Scientist: The target is a WPP domain-containing protein from Araucariaceae: MAASQFSFSLWPPSERTRAAVVERMEKTLSSPSVLSKKYGQFDTEQAYSVAKRIEEEAFAASKDAATSESGDNGSHVLQFYSKEISKRMLEAAKSHASNQNTPHDNHSVSQEGAPNPATQASDS

The starting nanobody, numbered sequentially like the target, is: QVQLQESGGGLVQPGGSLRLSCAASGTTVIPLYQGWYRQAPGKERELVASILSDVSKKYAESVEGRFTISRDNVKNTLYLQMNSLKPEDTAMYYCRDMTTGSWGQGTQVTVSS

Predicted starting complex, target first:
């Protein structure tokens, strides 16, 4: 097999790339998606705040994991970064659903934790 | 679980062009990190191009300047535009969701010498 495929390390992503990741997360959290079908959509403002925090945490965790990377390969660290984002997005969605578990209570048979009204069409 | 379906391979003359497509379907949290690999007969599968969040595009030295990776987030489709094709580009091309590790089935590209 020939020598190294890439001249430069793929890690770390630029500031522009990191901003694009935040934007992608924001749109995923605030639009119909697998997460929002199950756990509810975020408001756009909240989605941005959560996305920003998740990206910063994932980047920091990946930087710690990258201490022994060498050469022009960084794809393993990028994979770790993307996995950390996915995990944290799922955790944030679950926490979002928990915060929506306190419906007001009427004398009649009001249900706690009303079902998430995610659209039942399309992706299921 | 994400399903990946490549298309766009075929037979082309040296100097020609092809565009590969990889349609993704199924469940994913966020499609952030994807790439194209190739495997020529008797060789190991190698990364040809990768893309992170639409903006960070990286290429193997052997294809830089000739290939362009891109993604359509509305269609959830990854592309590889292949220009100035050479016989040494002959291979089975695979897309990969590099977050989950999922592979497509591959599409054959043959550049006749």
């Amino acid at each position: 097999m020939a020598a190294s495929q890439f001249s430069f390390s793929l890690w770390p992503p630029s500031e522009r790339t990191r901003a694009a990741v935040v934007e992608r997360m924001e749109k995923t959290l605030s639009s119909p998606s697998v997460l929002s079908k199950k756990y509810g959509q975020f408001d756009t403002e909240q989605a941005y705040s959560v996305a920003k925090r998740i990206e910063e945490e994932a980047f920091a965790a990946s930087k710690d994991a990258a201490t022994s990377e060498s050469g022009d390969n960084g794809s393993h660290v990028l994979q770790f970064y993307s996995k950390e984002i996915s995990k944290r997005m799922l955790e944030a969605a679950k926490s979002h659903a928990s915060n929506q578990n306190t419906p007001h209570d009427n004398h009649s048979v009001s249900q706690e934790g009303a079902p998430n009204p995610a659209t039942q069409a399309s992706d299921s | 679980q994400v399903q990946l379906q490549e298309s766009g391979g075929g037979l082309v003359q040296p100097g020609g062009s092809l565009r590969l497509s990889c349609a993704a379907s199924g469940t994913t949290v966020i499609p952030l990190y994807q790439g194209w690999y190739r495997q020529a007969p008797g060789k190991e599968r190698e990364l040809v191009a990768s893309i992170l969040s639409d903006v960070s595009k990286k290429y193997a030295e052997s294809v830089e300047g000739r290939f362009t990776i891109s993604r359509d987030n509305v269609k959830n489709t990854l592309y590889l535009q292949m220009n100035s094709l050479k016989p040494e580009d002959t291979a089975m091309y695979y897309c990969r969701d590099m977050t989950t590790g999922s592979w497509g089935q591959g599409t054959q590209v043959t550049v006749s010498s």

Colleague: Every structure and binding effect here is a computed prediction, with nothing measured.

Scientist: What does the binder swap V55G do?

Colleague: It is predicted to weaken binding severely. Val55 in CDR2 rests against the target's Thr17 and Ala20, and with glycine no reliable binding pose emerges. Losing the side chain probably removes hydrophobic contact and loosens the loop.

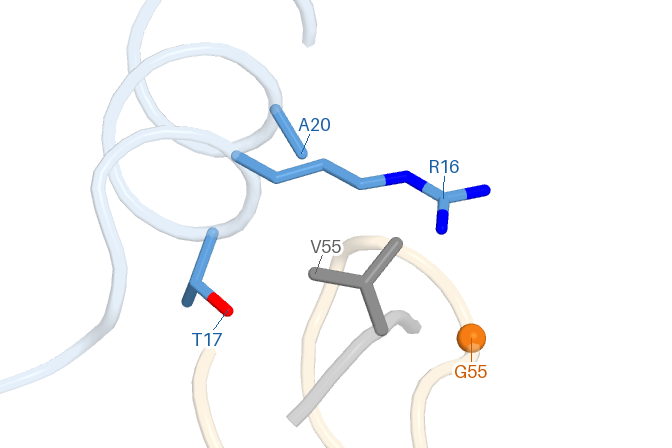
V55G beside target Arg16, Thr17 and Ala20, with the old side chain gray, the new residue orange and the target blue. Here and below, any dashes link polar atoms that lie close in one sampled model; the text counts only contacts that most of the models share.

Scientist: How about Y33M, in CDR1?

Colleague: That is predicted to be harmful. Tyr33 lies against the target's Leu78 and Gln79, while methionine keeps only Leu78. The backbone hydrogen bond from binder Met98 to Gln79 also disappears, suggesting that the broad ring helps seat its neighbours.

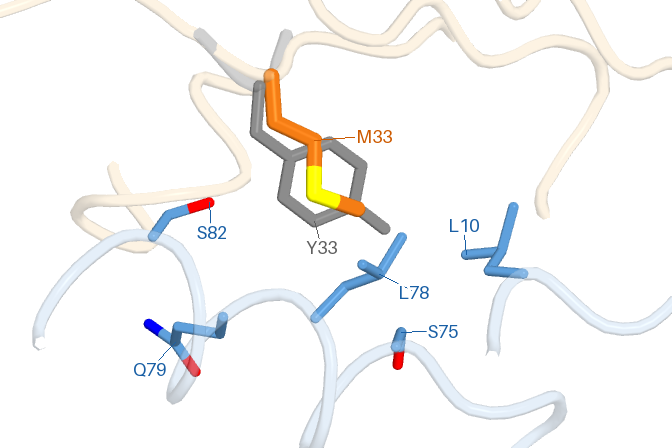
Y33M with target Leu78 and Gln79.

Scientist: And L52Q, in CDR2?

Colleague: It is predicted to be very harmful. Glutamine keeps the leucine's contacts with target Thr17 and Leu78 and hydrogen-bonds to the target's Leu10 backbone. However, the pose shifts, and binder Ser53 and Met98 lose hydrogen bonds to target Val21 and Gln79. A polar amide seems ill suited to this partly hydrophobic spot.

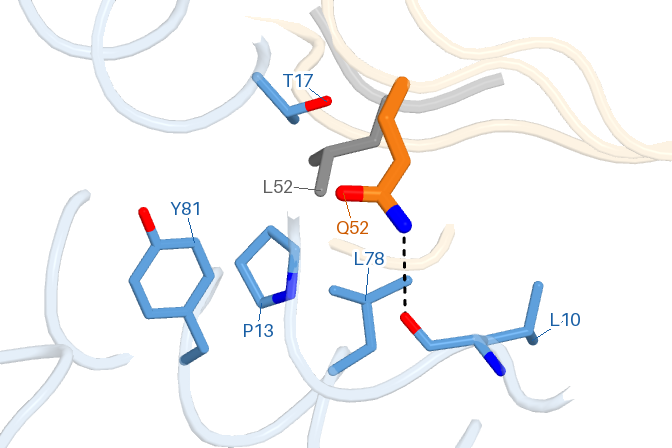
L52Q with target Leu10, Thr17 and Leu78.

Scientist: What happens with V29I?

Colleague: The swap is predicted to be harmless, though without benefit. Val29 in CDR1 touches target Ser86 and Met89; isoleucine keeps Ser86 and trades Met89 for Leu35. One hydrophobic contact apparently substitutes for another, and the starting sequence remains the working design.

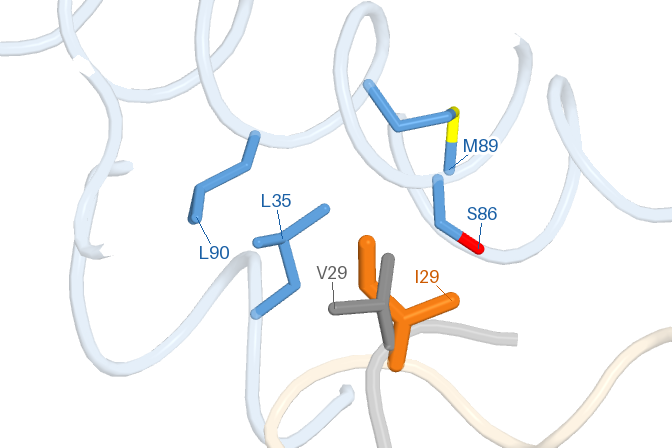
V29I with target Leu35, Ser86 and Met89.

Scientist: What about L32F in the same loop?

Colleague: It is predicted to weaken binding. Leu32 nestles against target Val21, Ser82 and Ile85. Phenylalanine gives up Ser82 and reaches Arg24, Met25 and Met89, but binder Ile30 loses both of those methionines. The ring seems to displace a neighbour that already fits well.

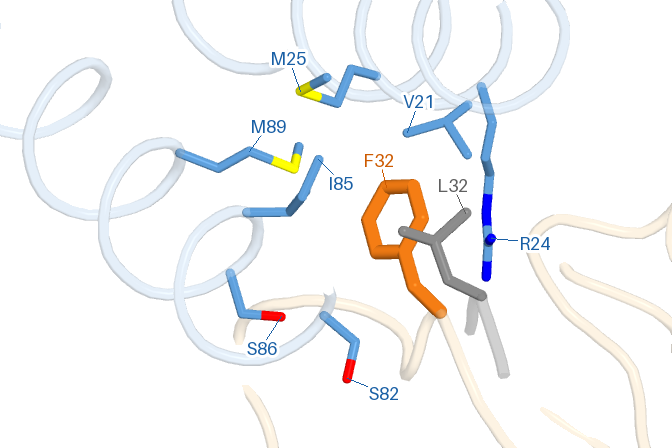
L32F with target Val21, Arg24, Met25, Ile85 and Met89.

Scientist: How does T99F, in CDR3, fare?

Colleague: It is predicted to weaken binding drastically. Thr99 hydrogen-bonds to target Ser82 and sits against Lys83. Phenylalanine has no hydroxyl and may be too bulky so close to that helix, though the model finds no dependable pose to inspect.

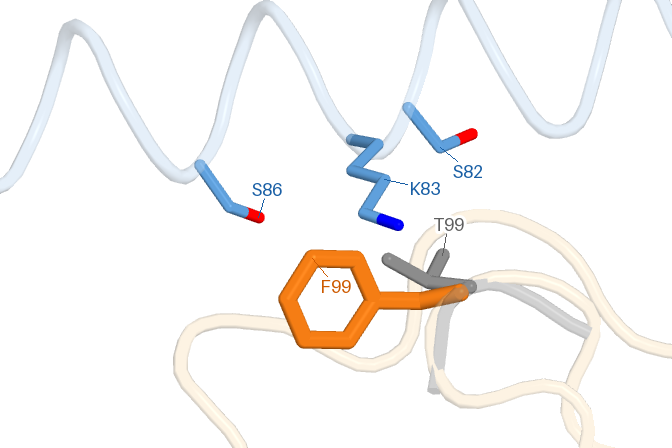
T99F with target Ser82, Lys83 and Ser86.

Scientist: What does S56R do in CDR2?

Colleague: This one is predicted to be strongly harmful. Ser56 touches target Thr17, whereas arginine lies against Phe8. The binder shifts, separating its Val29 from target Met89 and its Leu32 from Ile85. The long, positive side chain may not fit where serine does.

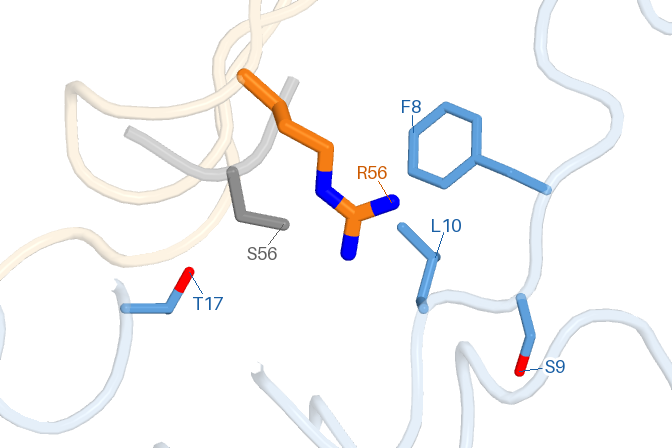
S56R with target Phe8 and Thr17.

Scientist: Back at binder position 32, what about L32N?

Colleague: It is predicted to weaken binding greatly. Asparagine hydrogen-bonds to target Arg24 but abandons Val21, Ser82 and Ile85. Binder Pro31 takes over those contacts, and Val29 loses its own. Taken with phenylalanine, this suggests the site needs both leucine's hydrophobicity and its size.

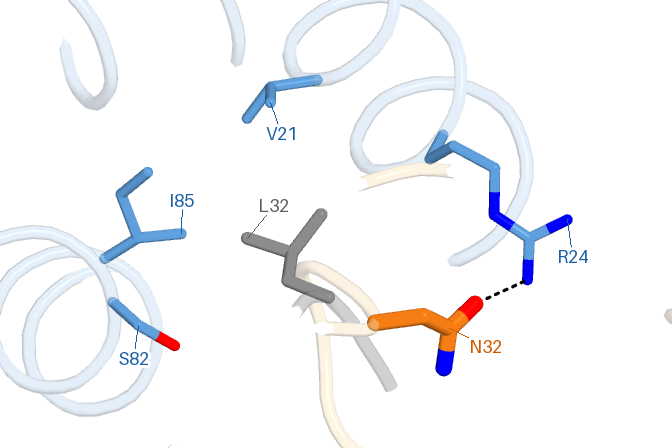
L32N with target Val21, Arg24, Ser82 and Ile85.

Scientist: And its neighbour, with P31L?

Colleague: That is predicted to strengthen binding, so it enters the working design. Pro31 only grazes target Arg24, while Leu31 hydrogen-bonds to it through the backbone, and binder Val29 gains target Leu90. The benefit may come from releasing proline's constraint on CDR1 more than from leucine's side chain.

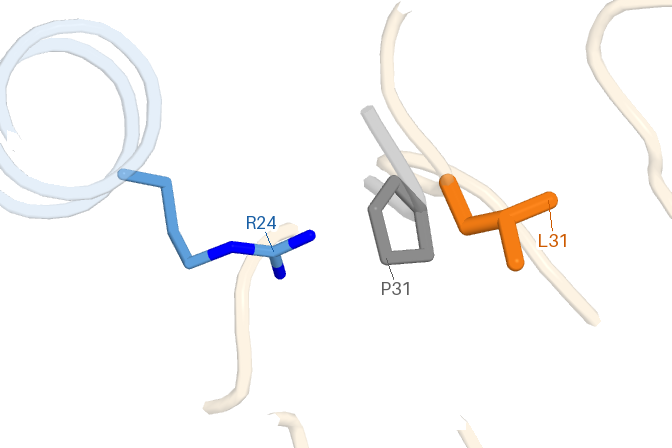
P31L with target Arg24.

Scientist: With Leu31 in place, what does T99N do?

Colleague: It is predicted to be harmful. Asparagine hydrogen-bonds to target Ser82 and Ser86, but loses the threonine's contact with Lys83 and its backbone bond to Gln79. New hydrogen bonds need not pay for a lost fit, and compact threonine appears to suit this helix better than either replacement.

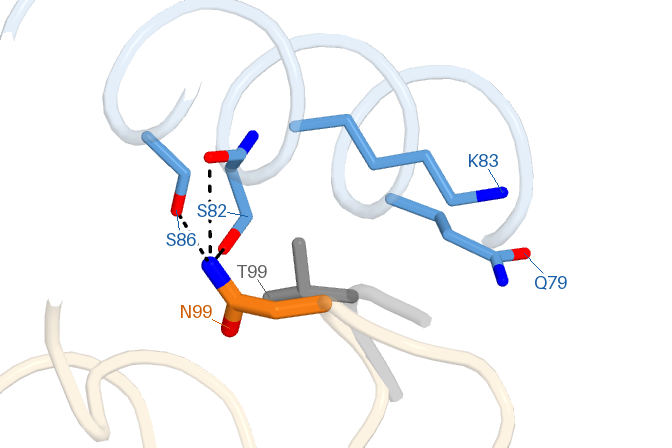
T99N with target Gln79, Ser82, Lys83 and Ser86.

Scientist: What comes of T28Y, in CDR1?

Colleague: It is predicted to be helpful, and the working design now carries P31L/T28Y. The binder's Thr28 has no lasting contact with the target, whereas tyrosine reaches target Val34. The ring probably covers extra hydrophobic surface without disturbing its neighbours.

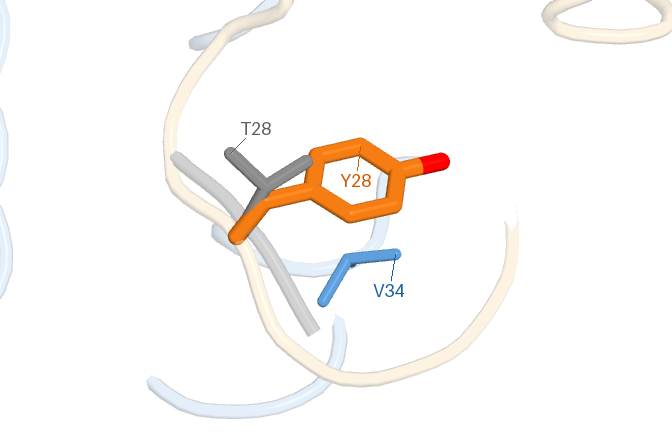
T28Y with target Val34.

Scientist: And Y28W at that same position?

Colleague: Relative to tyrosine, it is predicted to weaken binding. Tryptophan leaves Val34 for the target's Thr28, Leu35 and Met89, while binder Val29 loses Leu35, Ser86 and Met89. As with L32F, a larger ring seems to compete with a neighbour. Tyr28 stays.

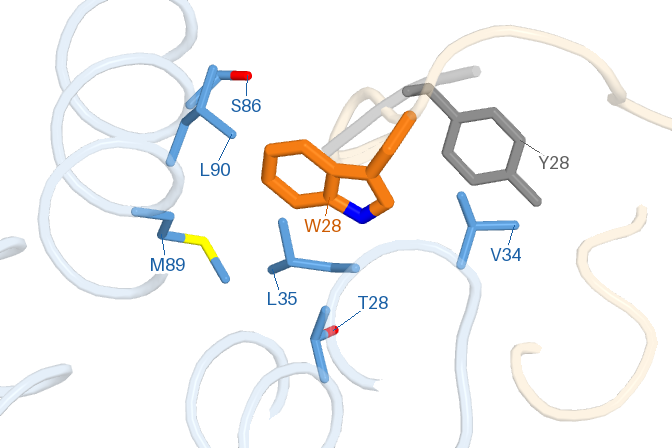
Y28W with target Thr28, Val34, Leu35 and Met89.

Scientist: What does V55G do in the current working design?

Colleague: Again it is predicted to be very harmful. Val55 now touches only target Ala20, yet glycine still leaves no credible pose. Such a large effect from a modest contact hints that valine also shapes CDR2.

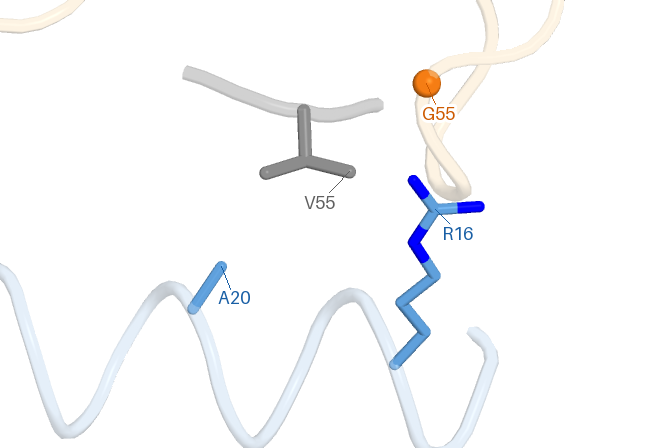
V55G with target Arg16 and Ala20.

Scientist: How about T27I, in CDR1?

Colleague: It is predicted to be harmless, with no real gain. Both threonine and isoleucine merely brush target Val34, so the added hydrophobicity probably has little to act on. The swap is not kept.

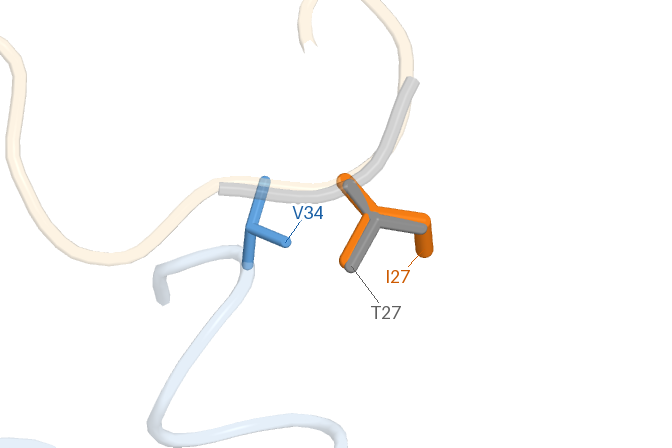
T27I with target Val34.

Scientist: And Y59N, in CDR2?

Colleague: Binding is predicted to stay about the same. Tyr59 makes no persistent target contact, and asparagine only skims target Phe6 and Phe8. The position appears peripheral, and the working design keeps tyrosine.

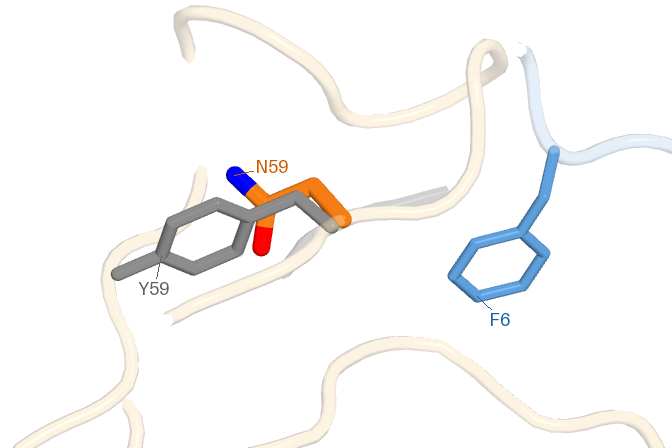
Y59N with target Phe6.

Scientist: What does S56D do?

Colleague: It is predicted to be neutral, so Ser56 stays. Aspartate keeps the contact with target Thr17 and adds a hydrogen bond to it, perhaps offset by the cost of stripping water from its charge. Unlike arginine, this short, acidic side chain seems to be accommodated.

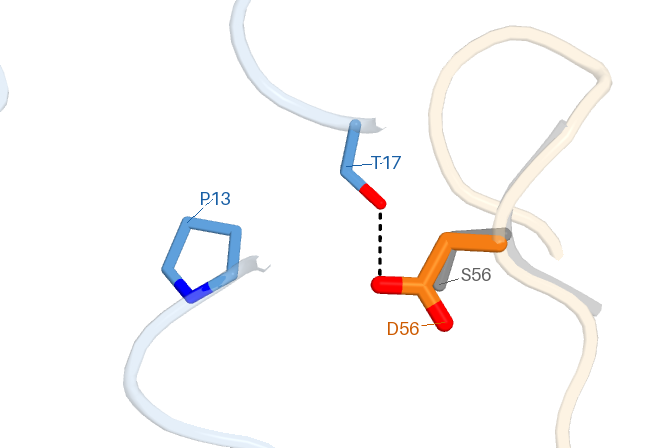
S56D with target Pro13 and Thr17.

Scientist: What about I30R, in CDR1?

Colleague: It is predicted to weaken binding sharply. Ile30 sits against target Arg24, Met25 and Met89, while arginine makes no stable contact, and binder Val29 loses target Leu35 and Leu90. A positive charge probably fits poorly among methionines and beside another arginine.

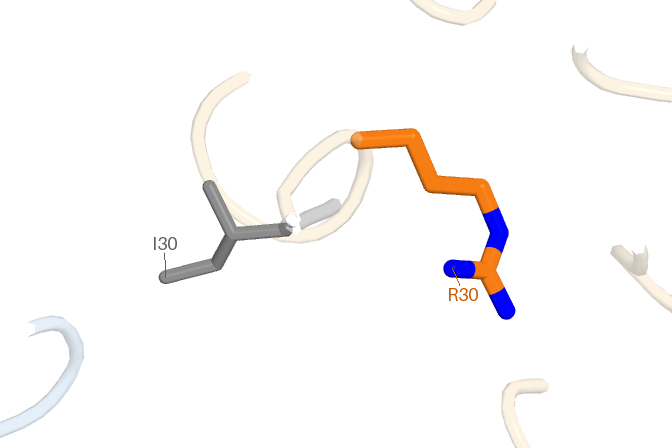
I30R, with the old binder laid onto the new pose and no target residue near enough to draw.

Scientist: Which design comes out best overall?

Colleague: The one carrying T28Y/P31L, which has a confidently modelled interface and is predicted to bind more strongly than the start: QVQLQESGGGLVQPGGSLRLSCAASGTYVILLYQGWYRQAPGKERELVASILSDVSKKYAESVEGRFTISRDNVKNTLYLQMNSLKPEDTAMYYCRDMTTGSWGQGTQVTVSS

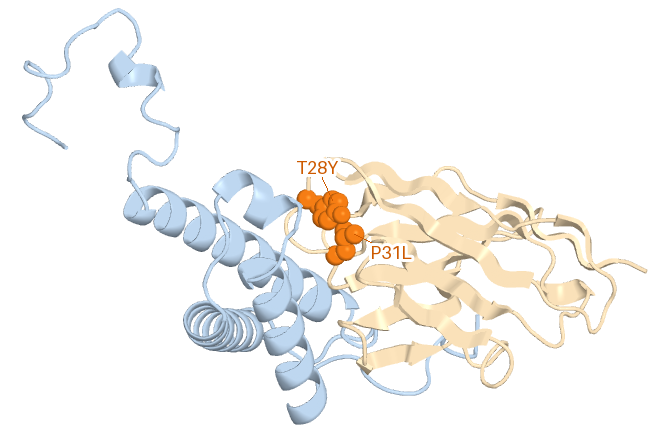
The final complex, with the target pale blue, the binder pale orange and the changed side chains as orange spheres.

Scientist: So what does this target want from a binder?

Colleague: The predictions favor a hydrophobic CDR1 fitted closely to the target's helices. Binder Val29, Ile30 and Leu32 cover a patch including target Val21, Met25, Leu35, Ile85, Met89 and Leu90, and medium aliphatic side chains suit it. Tyrosine is preferred at binder position 28, against Val34, and at 33, against Leu78 and Gln79. Leucine at 31 beats proline, with its backbone bonded to target Arg24.

In CDR2, they favor hydrophobic Leu52 and Val55 and a short residue at 56, near target Thr17 and Ala20. Binder Ser53 hydrogen-bonds to the target backbone and Asp54 forms a salt bridge with Arg24, though neither is varied here. In CDR3, small, polar Thr99 suits target Ser82 and Lys83.

On the binder, the predictions argue against glycine at 55, arginine at 30 or 56, amides at 32, 52 or 99, and oversized rings at 28, 32 or 99. A new contact looks most useful when it leaves the neighbouring ones intact.